The target, Sigma-70 region 4 type 2 from Haliscomenobacter hydrossis, has the sequence: MINHFRRGKAQPQSDDLSLASELPGEAFDPATQQMVEYVQELIKTSLSEEDQLIMRLRAIEDYTYQEIADIMGMPIDTVSTRIHRARRILRNKI

The starting design, a 71-residue minibinder with three helices, has the sequence: QEKKAIARAADILFLAIILYEYAKENGMPEEIFKIVKQFYESVKKMLSGSSKEAKKILKKLKKLLKKLKKN

Computed backbone of the complex, before any changes:
Amino acid sequence: MINHFRRGKAQPQSDDLSLASELPGEAFDPATQQMVEYVQELIKTSLSEEDQLIMRLRAIEDYTYQEIADIMGMPIDTVSTRIHRARRILRNKI
Amino acid sequence: QEKKAIARAADILFLAIILYEYAKENGMPEEIFKIVKQFYESVKKMLSGSSKEAKKILKKLKKLLKKLKKN
Repeated sequence: MINHFRRGKAQPQSDDLSLASELPGEAFDPATQQMVEYVQELIKTSLSEEDQLIMRLRAIEDYTYQEIADIMGMPIDTVSTRIHRARRILRNKI
Repeated sequence: QEKKAIARAADILFLAIILYEYAKENGMPEEIFKIVKQFYESVKKMLSGSSKEAKKILKKLKKLLKKLKKN
């Protein structure tokens, strides 16, 4: 399980945007940078862009399930199901 | 520019939340704490401004650190 933290994106070309080198103040040690790249790739390959948006609306913007349902044009039960499934997928693959 | 920095900080916060959820279930708080601490310090430097969005992101990261430290 711990080995999964290192493997996901070690090989992208060096100038990829996950390094964010153009922004001042962003400097992670190599192990942390590898974890960032790994989790970012895991999200991209494991979740649809729609499910990623739903998760961000919930986790970062603090929208309620009903508000997300209204934003996304889907039933509230669907929002709930997608959030729980997405969380489980990420938990199991990290 | 501040908008770009806020967008990057939000991405970092999203990763921190995912790692926190993982740590809750699987018990790797020390390693995850070190990563999230680096996230917090980086975002703090990146968002030297005082916008409402910046303060919200930093507050959420600090809260995650407190939760990881207790556990």

The site is largely helical. The target presents a nonpolar surface that includes Met35, Val36, Val39, Ile43, Met55, Ile60 and Leu90, a loop carrying Phe28 and Asp29, and charged residues such as Arg56, Glu61, Asp62, Arg87 and Arg91.

All structures here are computed, and each verdict rests on a prediction about the interface, with no affinity measured. Changes are always in the binder and are carried forward only where stated. Each candidate is compared with the running best, initially the starting design.

## Candidate 1

The changes are Tyr22 to Met, Glu25 to Gln and Lys56 to Ala. The old residues meet the target at Ile94, Arg91 and Ile60/Asp62, respectively. Provided all three are present, the binder's predicted hold stays about the same. Met22 keeps target Ile94 and adds Met35, Gln25 stays beside Arg91, and Ala56 loses a hydrogen bond and a salt bridge. Those links may be dispensable, or offset by new packing.

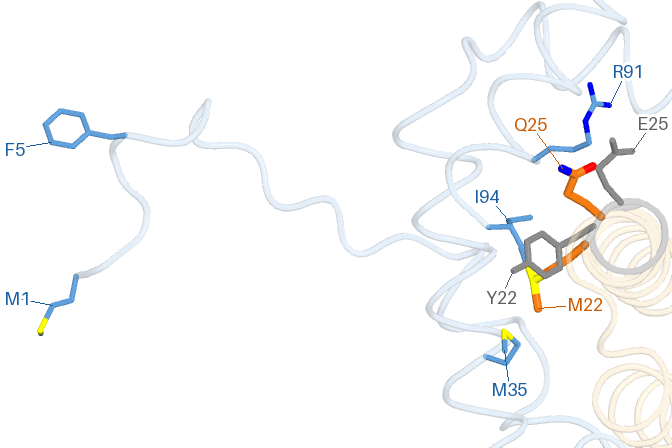
Tyr22 to Met and Glu25 to Gln near target Met35, Arg91 and Ile94, with old side chains gray, new ones orange and target residues blue. Here and below, any dashes link polar atoms that lie close in one sampled model; the text counts only contacts that most of the models share.

## Candidate 2

The changes are Met28 to Arg, Gln38 to Ile and Lys45 to Glu. Met28 has no stable partner, Gln38 hydrogen-bonds to target Asp29 and Thr32, and Lys45 touches target Gly25. There is reason to expect weaker binding. Ile38 reaches target Phe28, while Arg28 and Glu45 make no lasting contact. Isoleucine's side chain cannot hydrogen-bond, which may account for the loss.

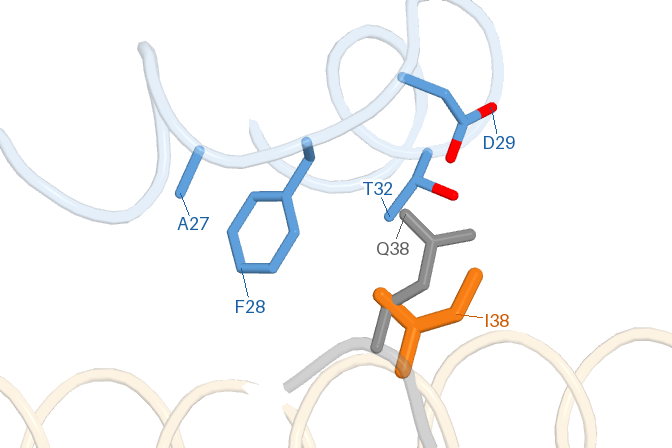
Gln38 to Ile beside target Phe28, Asp29 and Thr32.

## Candidate 3

The changes are Tyr22 to Phe, Glu25 to Lys and Gln38 to Glu, replacing partners of target Ile94, Arg91 and Asp29/Thr32. For this variant, the predicted strength of binding persists. Phe22 still meets target Ile94, and Lys25 adds a hydrogen bond to Asn92. Glu38 keeps hydrogen bonds to target Thr32 and the Asp29 backbone, perhaps making the like charge of Asp29 tolerable.

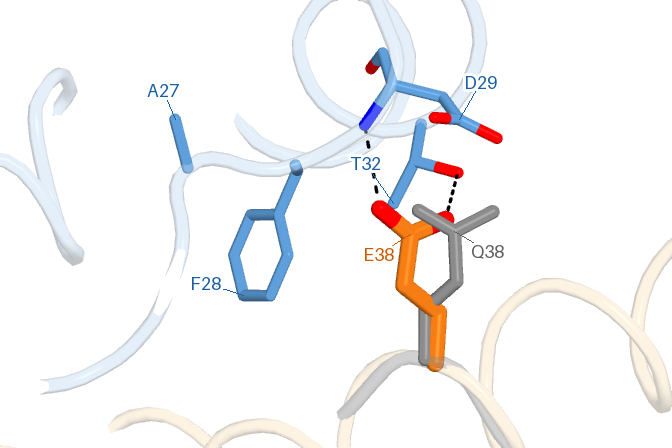
Gln38 to Glu beside target Phe28, Asp29 and Thr32.

## Candidate 4

The changes are Leu13 to Phe, Ile18 to Arg and Ser42 to Ala. Leu13 touches target Ile60, Ile18 lies against Ile43 and Leu90, and Ser42 meets Phe28 and hydrogen-bonds to the Gly25 backbone. With these present, the predicted hold loosens greatly. No reliable binding arrangement emerges. A charge in the nonpolar seat of Ile18 is a plausible cause, though it is not isolated.

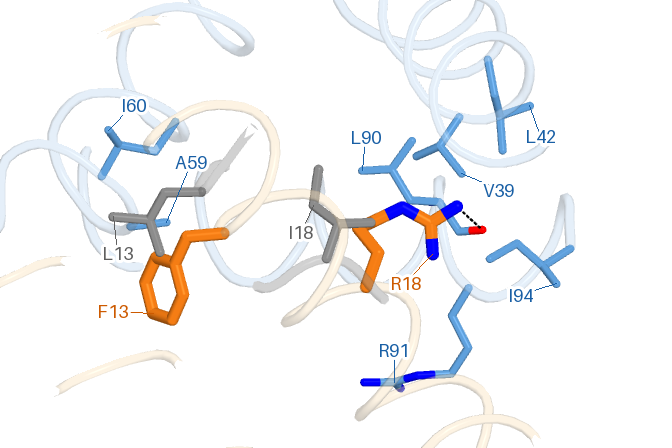
Ile18 to Arg and Leu13 to Phe near target Val39, Ile60 and Leu90.

## Candidate 5

The changes are Arg8 to Lys, Leu15 to Ala and Lys60 to Arg. Arg8 and Lys60 form salt bridges with target Glu26 and Asp62, while Leu15 covers target Val36, Val39 and Gln40. Binding is expected to be much weaker. The binder shifts and both bridges go, Lys8 moving to target Phe28 and Arg60 to the Ala59 and Ile60 backbone. Ala15 reaches only target Val39 and probably underfills its site.

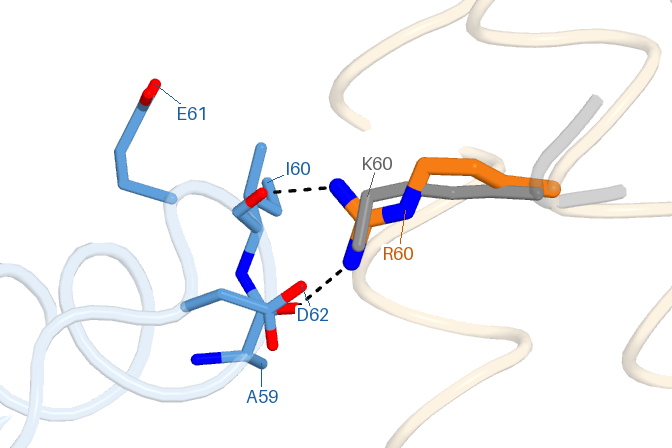
Lys60 to Arg beside target Ala59, Ile60, Glu61 and Asp62.

## Candidate 6

The changes are Ala5 to Gly and Leu15 to Gly. Ala5 grazes target Leu23, and Leu15 spans target Val36, Val39 and Gln40. For this variant, predicted binding strength shrinks sharply. Gly5 has no partner, Gly15 only brushes target Val39, and the displaced binder loses packing at Ile43 and Ile60. Glycine likely both empties the Leu15 site and destabilizes the first helix.

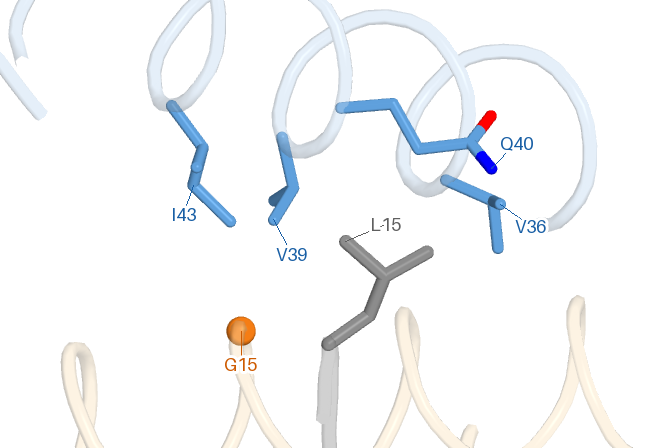
Leu15 to Gly opposite target Val36, Val39, Gln40 and Ile43.

## Candidate 7

The changes are Lys4 to Ser and Ser42 to Ile. Lys4 skims target Leu23, while Ser42 meets target Phe28 and the Gly25 backbone. Provided both are present, the modelled hold loosens considerably. Ser4 loses contact, Ile42 lies against target Phe28 and Thr32, and the binder moves, giving up packing at Ile43, Ile60 and Arg91. Isoleucine may fit this spot poorly, but the blame cannot be apportioned.

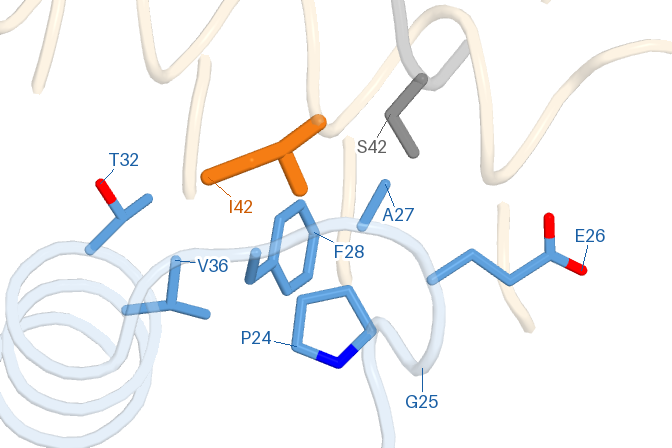
Ser42 to Ile near target Gly25, Phe28 and Thr32.

## Candidate 8

The changes are Ile18 to Leu and Lys56 to Ala, replacing partners of target Ile43/Leu90 and Ile60/Asp62. There is reason to expect far weaker binding. The complex cannot be placed with confidence. Since candidate 1 tolerates Ala56, suspicion falls on Leu18, suggesting that side-chain shape matters here as well as hydrophobicity.

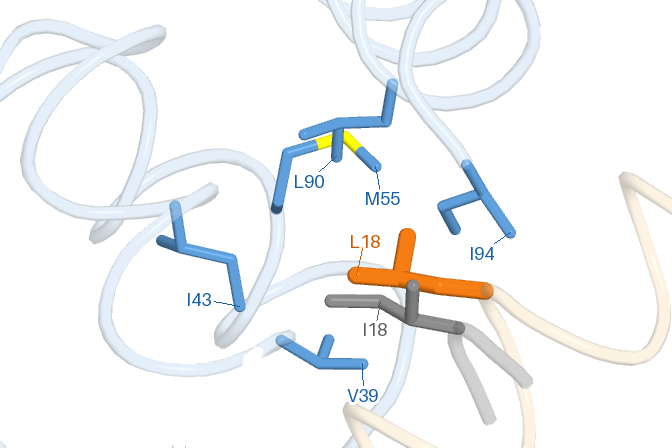
Ile18 to Leu near target Val39, Ile43, Met55 and Leu90.

## Candidate 9

The changes are Arg8 to Gln, Glu25 to Arg and Phe39 to Leu. The old residues touch the target at Leu23/Glu26, Arg91 and Phe28/Thr32/Val36, respectively. For this variant, computed binding strength falls steeply. No dependable arrangement is found, so contacts offer no explanation. Glutamine's inability to form the salt bridge with target Glu26 is one possible contributor.

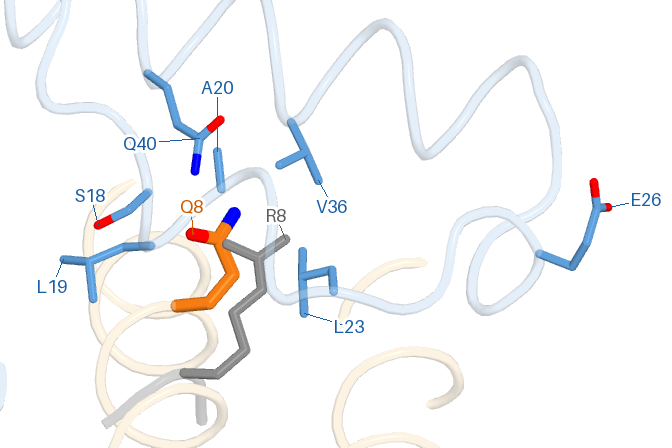
Arg8 to Gln near target Leu23 and Glu26.

## Candidate 10

The changes are Lys4 to Arg, Arg8 to Ala and Tyr22 to His. Lys4 grazes target Leu23, Arg8 engages Leu23 and Glu26, and Tyr22 rests on Ile94. With all three, the predicted hold loosens. In a shifted complex, Arg4 brushes target Glu22, Ala8 brushes Val36 and Gln40, and His22 turns to Arg91. Losing the Arg8 and Tyr22 contacts together may be responsible.

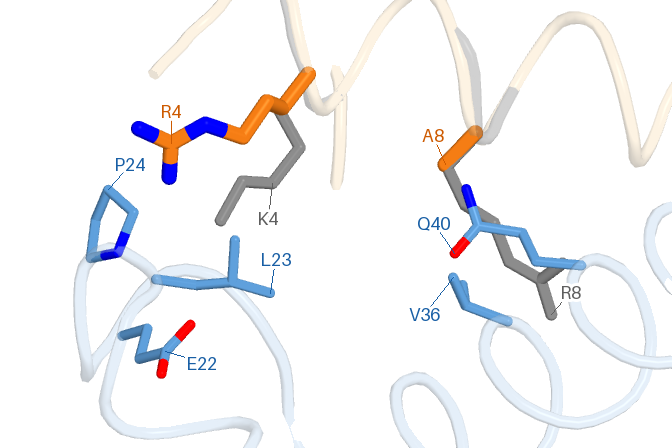
Arg8 to Ala and Lys4 to Arg near target Glu22, Leu23, Val36 and Gln40, with the old binder superposed on the new pose.

## Candidate 11

The changes are Ile17 to Ser and Glu21 to Asp. Ile17 lies against target Ala59, and Glu21 lightly touches target Arg91. There is reason to expect stronger binding, and this candidate becomes the running best. Ser17 only grazes target Ala59, while Asp21 forms a salt bridge with Arg87. The shorter acid may place its charge better, although the smaller residue at 17 could also help.

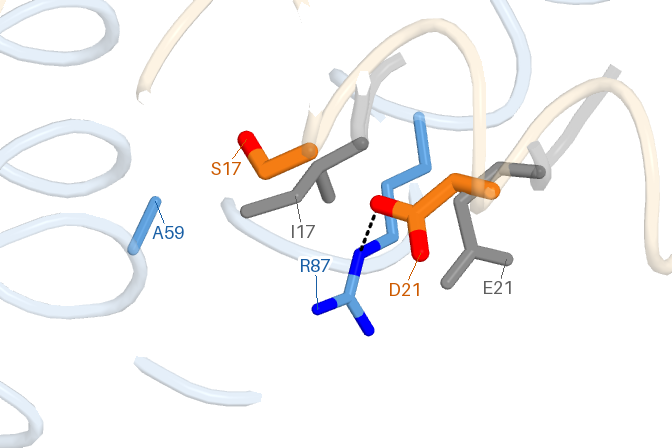
Glu21 to Asp and Ile17 to Ser beside target Arg87 and Ala59.

## Candidate 12

The changes are Leu15 to Val and Lys60 to Trp. Leu15 covers target Val36, Val39 and Gln40, and Lys60 pairs with target Asp62. For this variant, predicted binding strength shrinks. Val15 retains only target Val39. Trp60 touches target Asp62 and hydrogen-bonds to the Ala59 backbone, but has no charge to offer. Shorter reach and the missing salt bridge could each cost something.

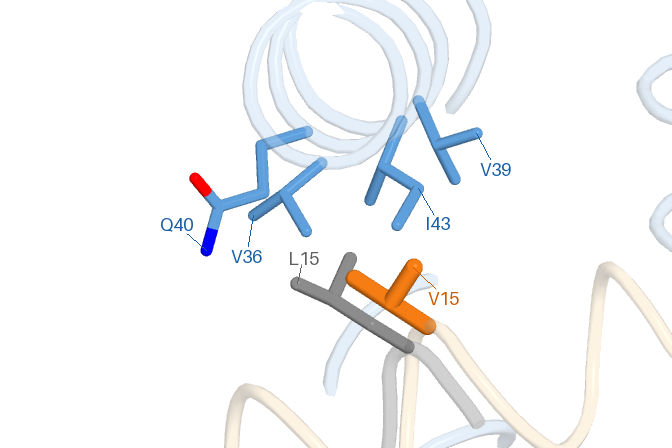
Leu15 to Val opposite target Val36, Val39, Gln40 and Ile43.

## Candidate 13

The changes are Tyr22 to Leu and Lys60 to Tyr. Tyr22 now touches target Arg91 and Ile94, and Lys60 bridges to target Asp62. Provided both are present, the predicted hold loosens greatly. Leu22 leaves target Ile94 for Arg87, Leu90 and Arg91, and Tyr60 finds no lasting partner. Either may matter, and the tolerated Met22 and Phe22 both kept target Ile94.

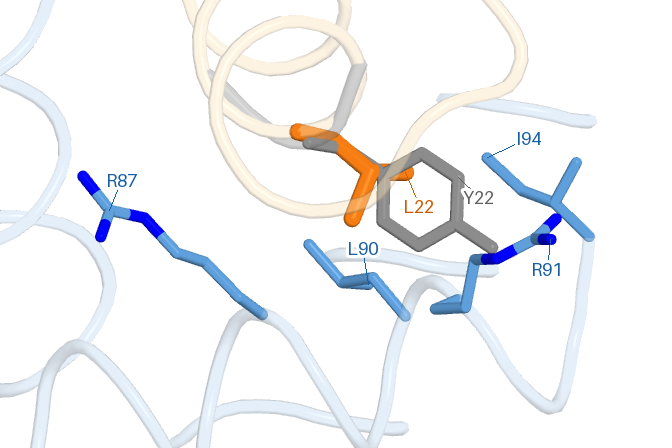
Tyr22 to Leu near target Arg87, Leu90, Arg91 and Ile94, with the old binder superposed on the new pose.

## Candidate 14

The changes are Phe14 to Glu and Ser42 to Leu. Phe14 sits among target Ile43, Met55, Arg56 and Ile60, and Ser42 touches target Phe28. Binding is expected to be much weaker. The binder shifts, though Leu42 still meets target Phe28. Glu14 gains a salt bridge with target Arg56 but leaves Ile43 and Met55, so the ion pair probably fails to repay the lost nonpolar packing.

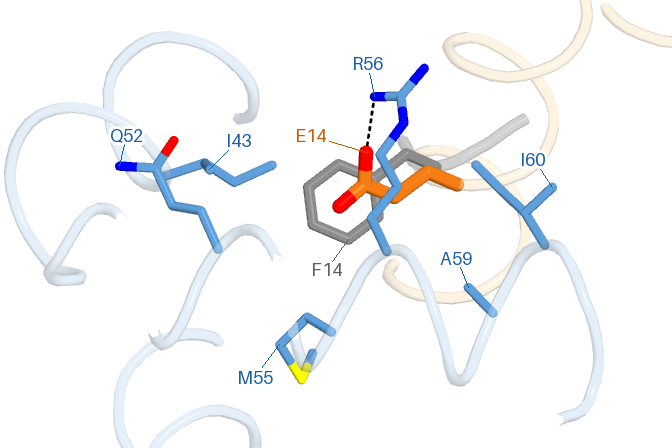
Phe14 to Glu among target Ile43, Met55, Arg56 and Ile60.

## Candidate 15

The changes are Asp11 to Gln and Ser42 to Lys, replacing a salt bridge to target Arg56 and a contact with target Phe28. For this variant, modelled binding strength persists. Gln11 merely brushes target Gln40 and Arg56. Lys42 lies along target Leu23 and Phe28 and hydrogen-bonds to the Pro24 and Glu26 backbone. Its flexibility may let it fit despite its length, perhaps offsetting the lost bridge.

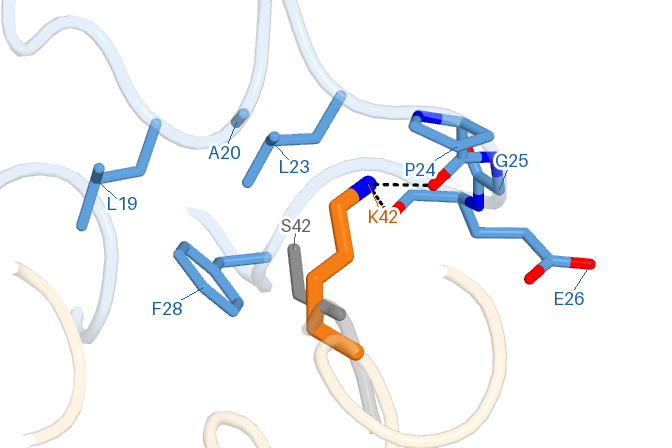
Ser42 to Lys near target Leu23, Pro24, Glu26 and Phe28.

## Candidate 16

The changes are Ala10 to Lys, Glu25 to Tyr and Phe39 to Met. The old residues touch the target at Ile60, Arg91 and Phe28/Val36, respectively. With all three, the predicted hold tightens, giving a new running best. Lys10 keeps target Ile60 and adds a salt bridge to Glu61, Tyr25 rests against Arg91, and Met39 retains only Phe28. Binder Asp21 moves its bridge from target Arg87 to Arg91. The added charge pair may help, but no change is isolated.

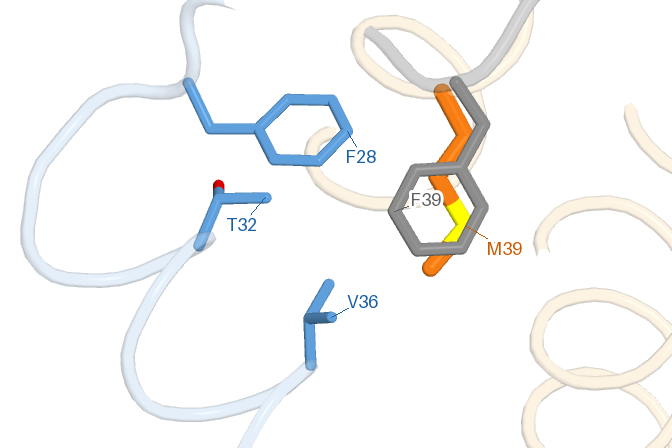
Phe39 to Met near target Phe28, Thr32 and Val36.

## Candidate 17

The changes are Gln38 to Asn, Ser42 to Val and Lys56 to Arg. Gln38 hydrogen-bonds to target Asp29 and Thr32, Ser42 touches Phe28, and Lys56 now lacks a stable partner. There is reason to expect stronger binding, and all three enter the running best. Asn38 keeps hydrogen bonds to target Thr32 and the Asp29 backbone, and Val42 meets Phe28. Binder Arg56 bridges to target Glu61 and Asp62 and hydrogen-bonds to the Ile60 backbone. Its broad guanidinium group plausibly suits this acidic patch, though the gain belongs to the set.

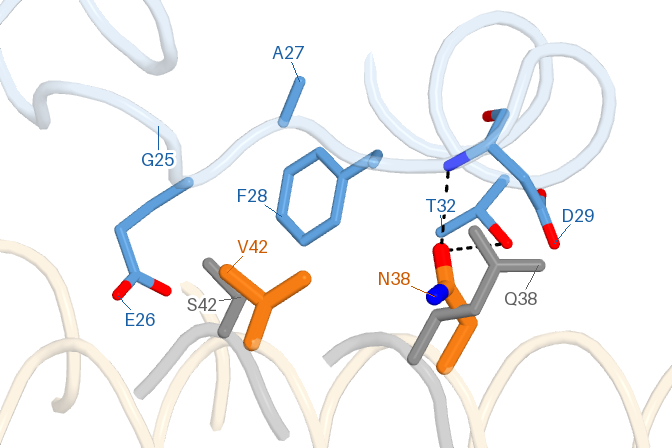
Gln38 to Asn and Ser42 to Val beside target Phe28, Asp29 and Thr32.

## Candidate 18

The changes are Leu13 to Met, Leu15 to Asn and Glu31 to Ser. Leu13 touches target Ile60, Leu15 covers Val36, Val39 and Gln40, and Glu31 has no regular partner. For this variant, predicted binding strength shrinks sharply. Met13 only skims target Ala59, Asn15 keeps just Val39, and Ser31 stays unengaged. As with the other replacements of Leu15, poorer coverage of a largely nonpolar patch is a likely cause.

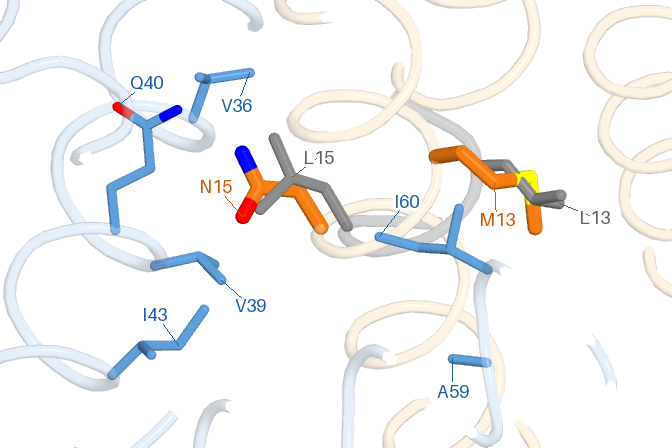
Leu15 to Asn and Leu13 to Met near target Val36, Val39, Gln40, Ala59 and Ile60.

## Candidate 19

The changes are Lys10 to Arg, Phe14 to Met and Val42 to Thr. The old residues meet the target at Ile60/Glu61, Ile43/Met55/Arg56/Ile60 and Phe28, respectively. Provided all three are present, the predicted hold is essentially unchanged, and the running best stands. Each new residue keeps its predecessor's partners, although binder Asp11 and Arg56 each lose a salt bridge. Met14 suggests that nonpolar bulk can serve here without a ring.

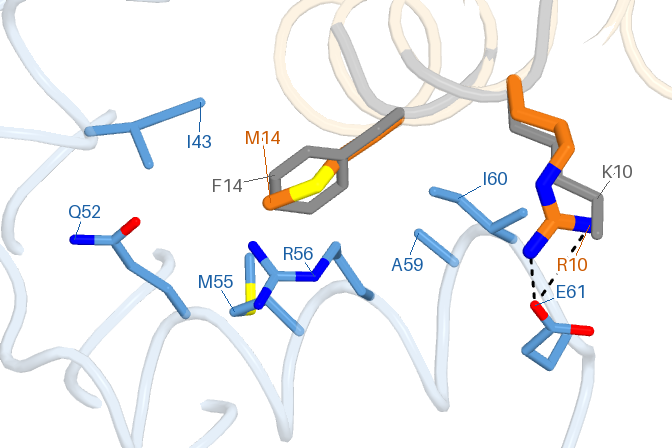
Phe14 to Met and Lys10 to Arg near target Ile43, Met55, Arg56, Ile60 and Glu61.

## What the predictions favor

The best design overall is candidate 17, which also carries the changes from candidates 11 and 16. Its interface is modelled with confidence, and it is predicted to bind far better than the starting design.

Its sequence is: QEKKAIARAKDILFLASILYDYAKYNGMPEEIFKIVKNMYEVVKKMLSGSSKEAKRILKKLKKLLKKLKKN

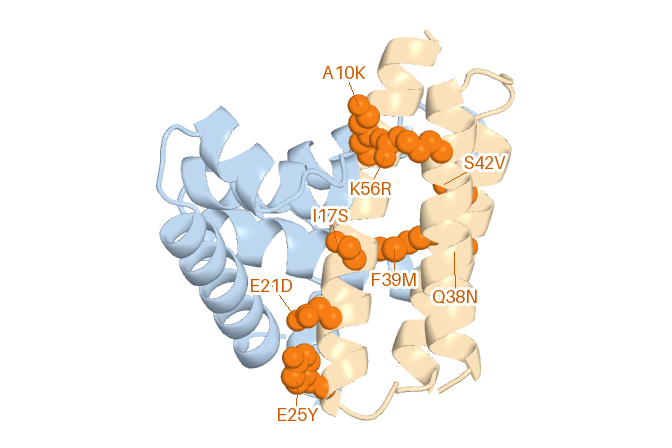
The final complex, with the target pale blue, the binder pale orange and side chains that differ from the start as orange spheres.

Because changes come in groups, preferences at single positions remain inferences. The predictions favor a nonpolar core on the binder's first helix: Phe or Met at 14 against target Ile43, Met55 and Ile60, Leu15 across target Val36, Val39 and Gln40, and Ile18 against target Ile43 and Leu90. Binder position 22 does best with Tyr, Phe or Met reaching target Ile94.

Around this core, they favor complementary charges: binder Asp21 facing target Arg87 and Arg91, and Lys or Arg at 10, Arg56 and Lys60 facing target Glu61 and Asp62. Binder Arg8 also appears worth keeping, as every candidate replacing it fares worse. On the second helix, position 38 suits a side chain that hydrogen-bonds to target Asp29 and Thr32. Binder position 42, beside target Phe28, accommodates Ser, Val, Thr or Lys, while Ile and Leu appear only in much poorer candidates.

The predictions argue against a charge at binder position 14 or 18, a smaller or polar residue at 15, and aromatic replacements for Lys60. Even the conservative Ile18 to Leu appears to be a poor fit for this target.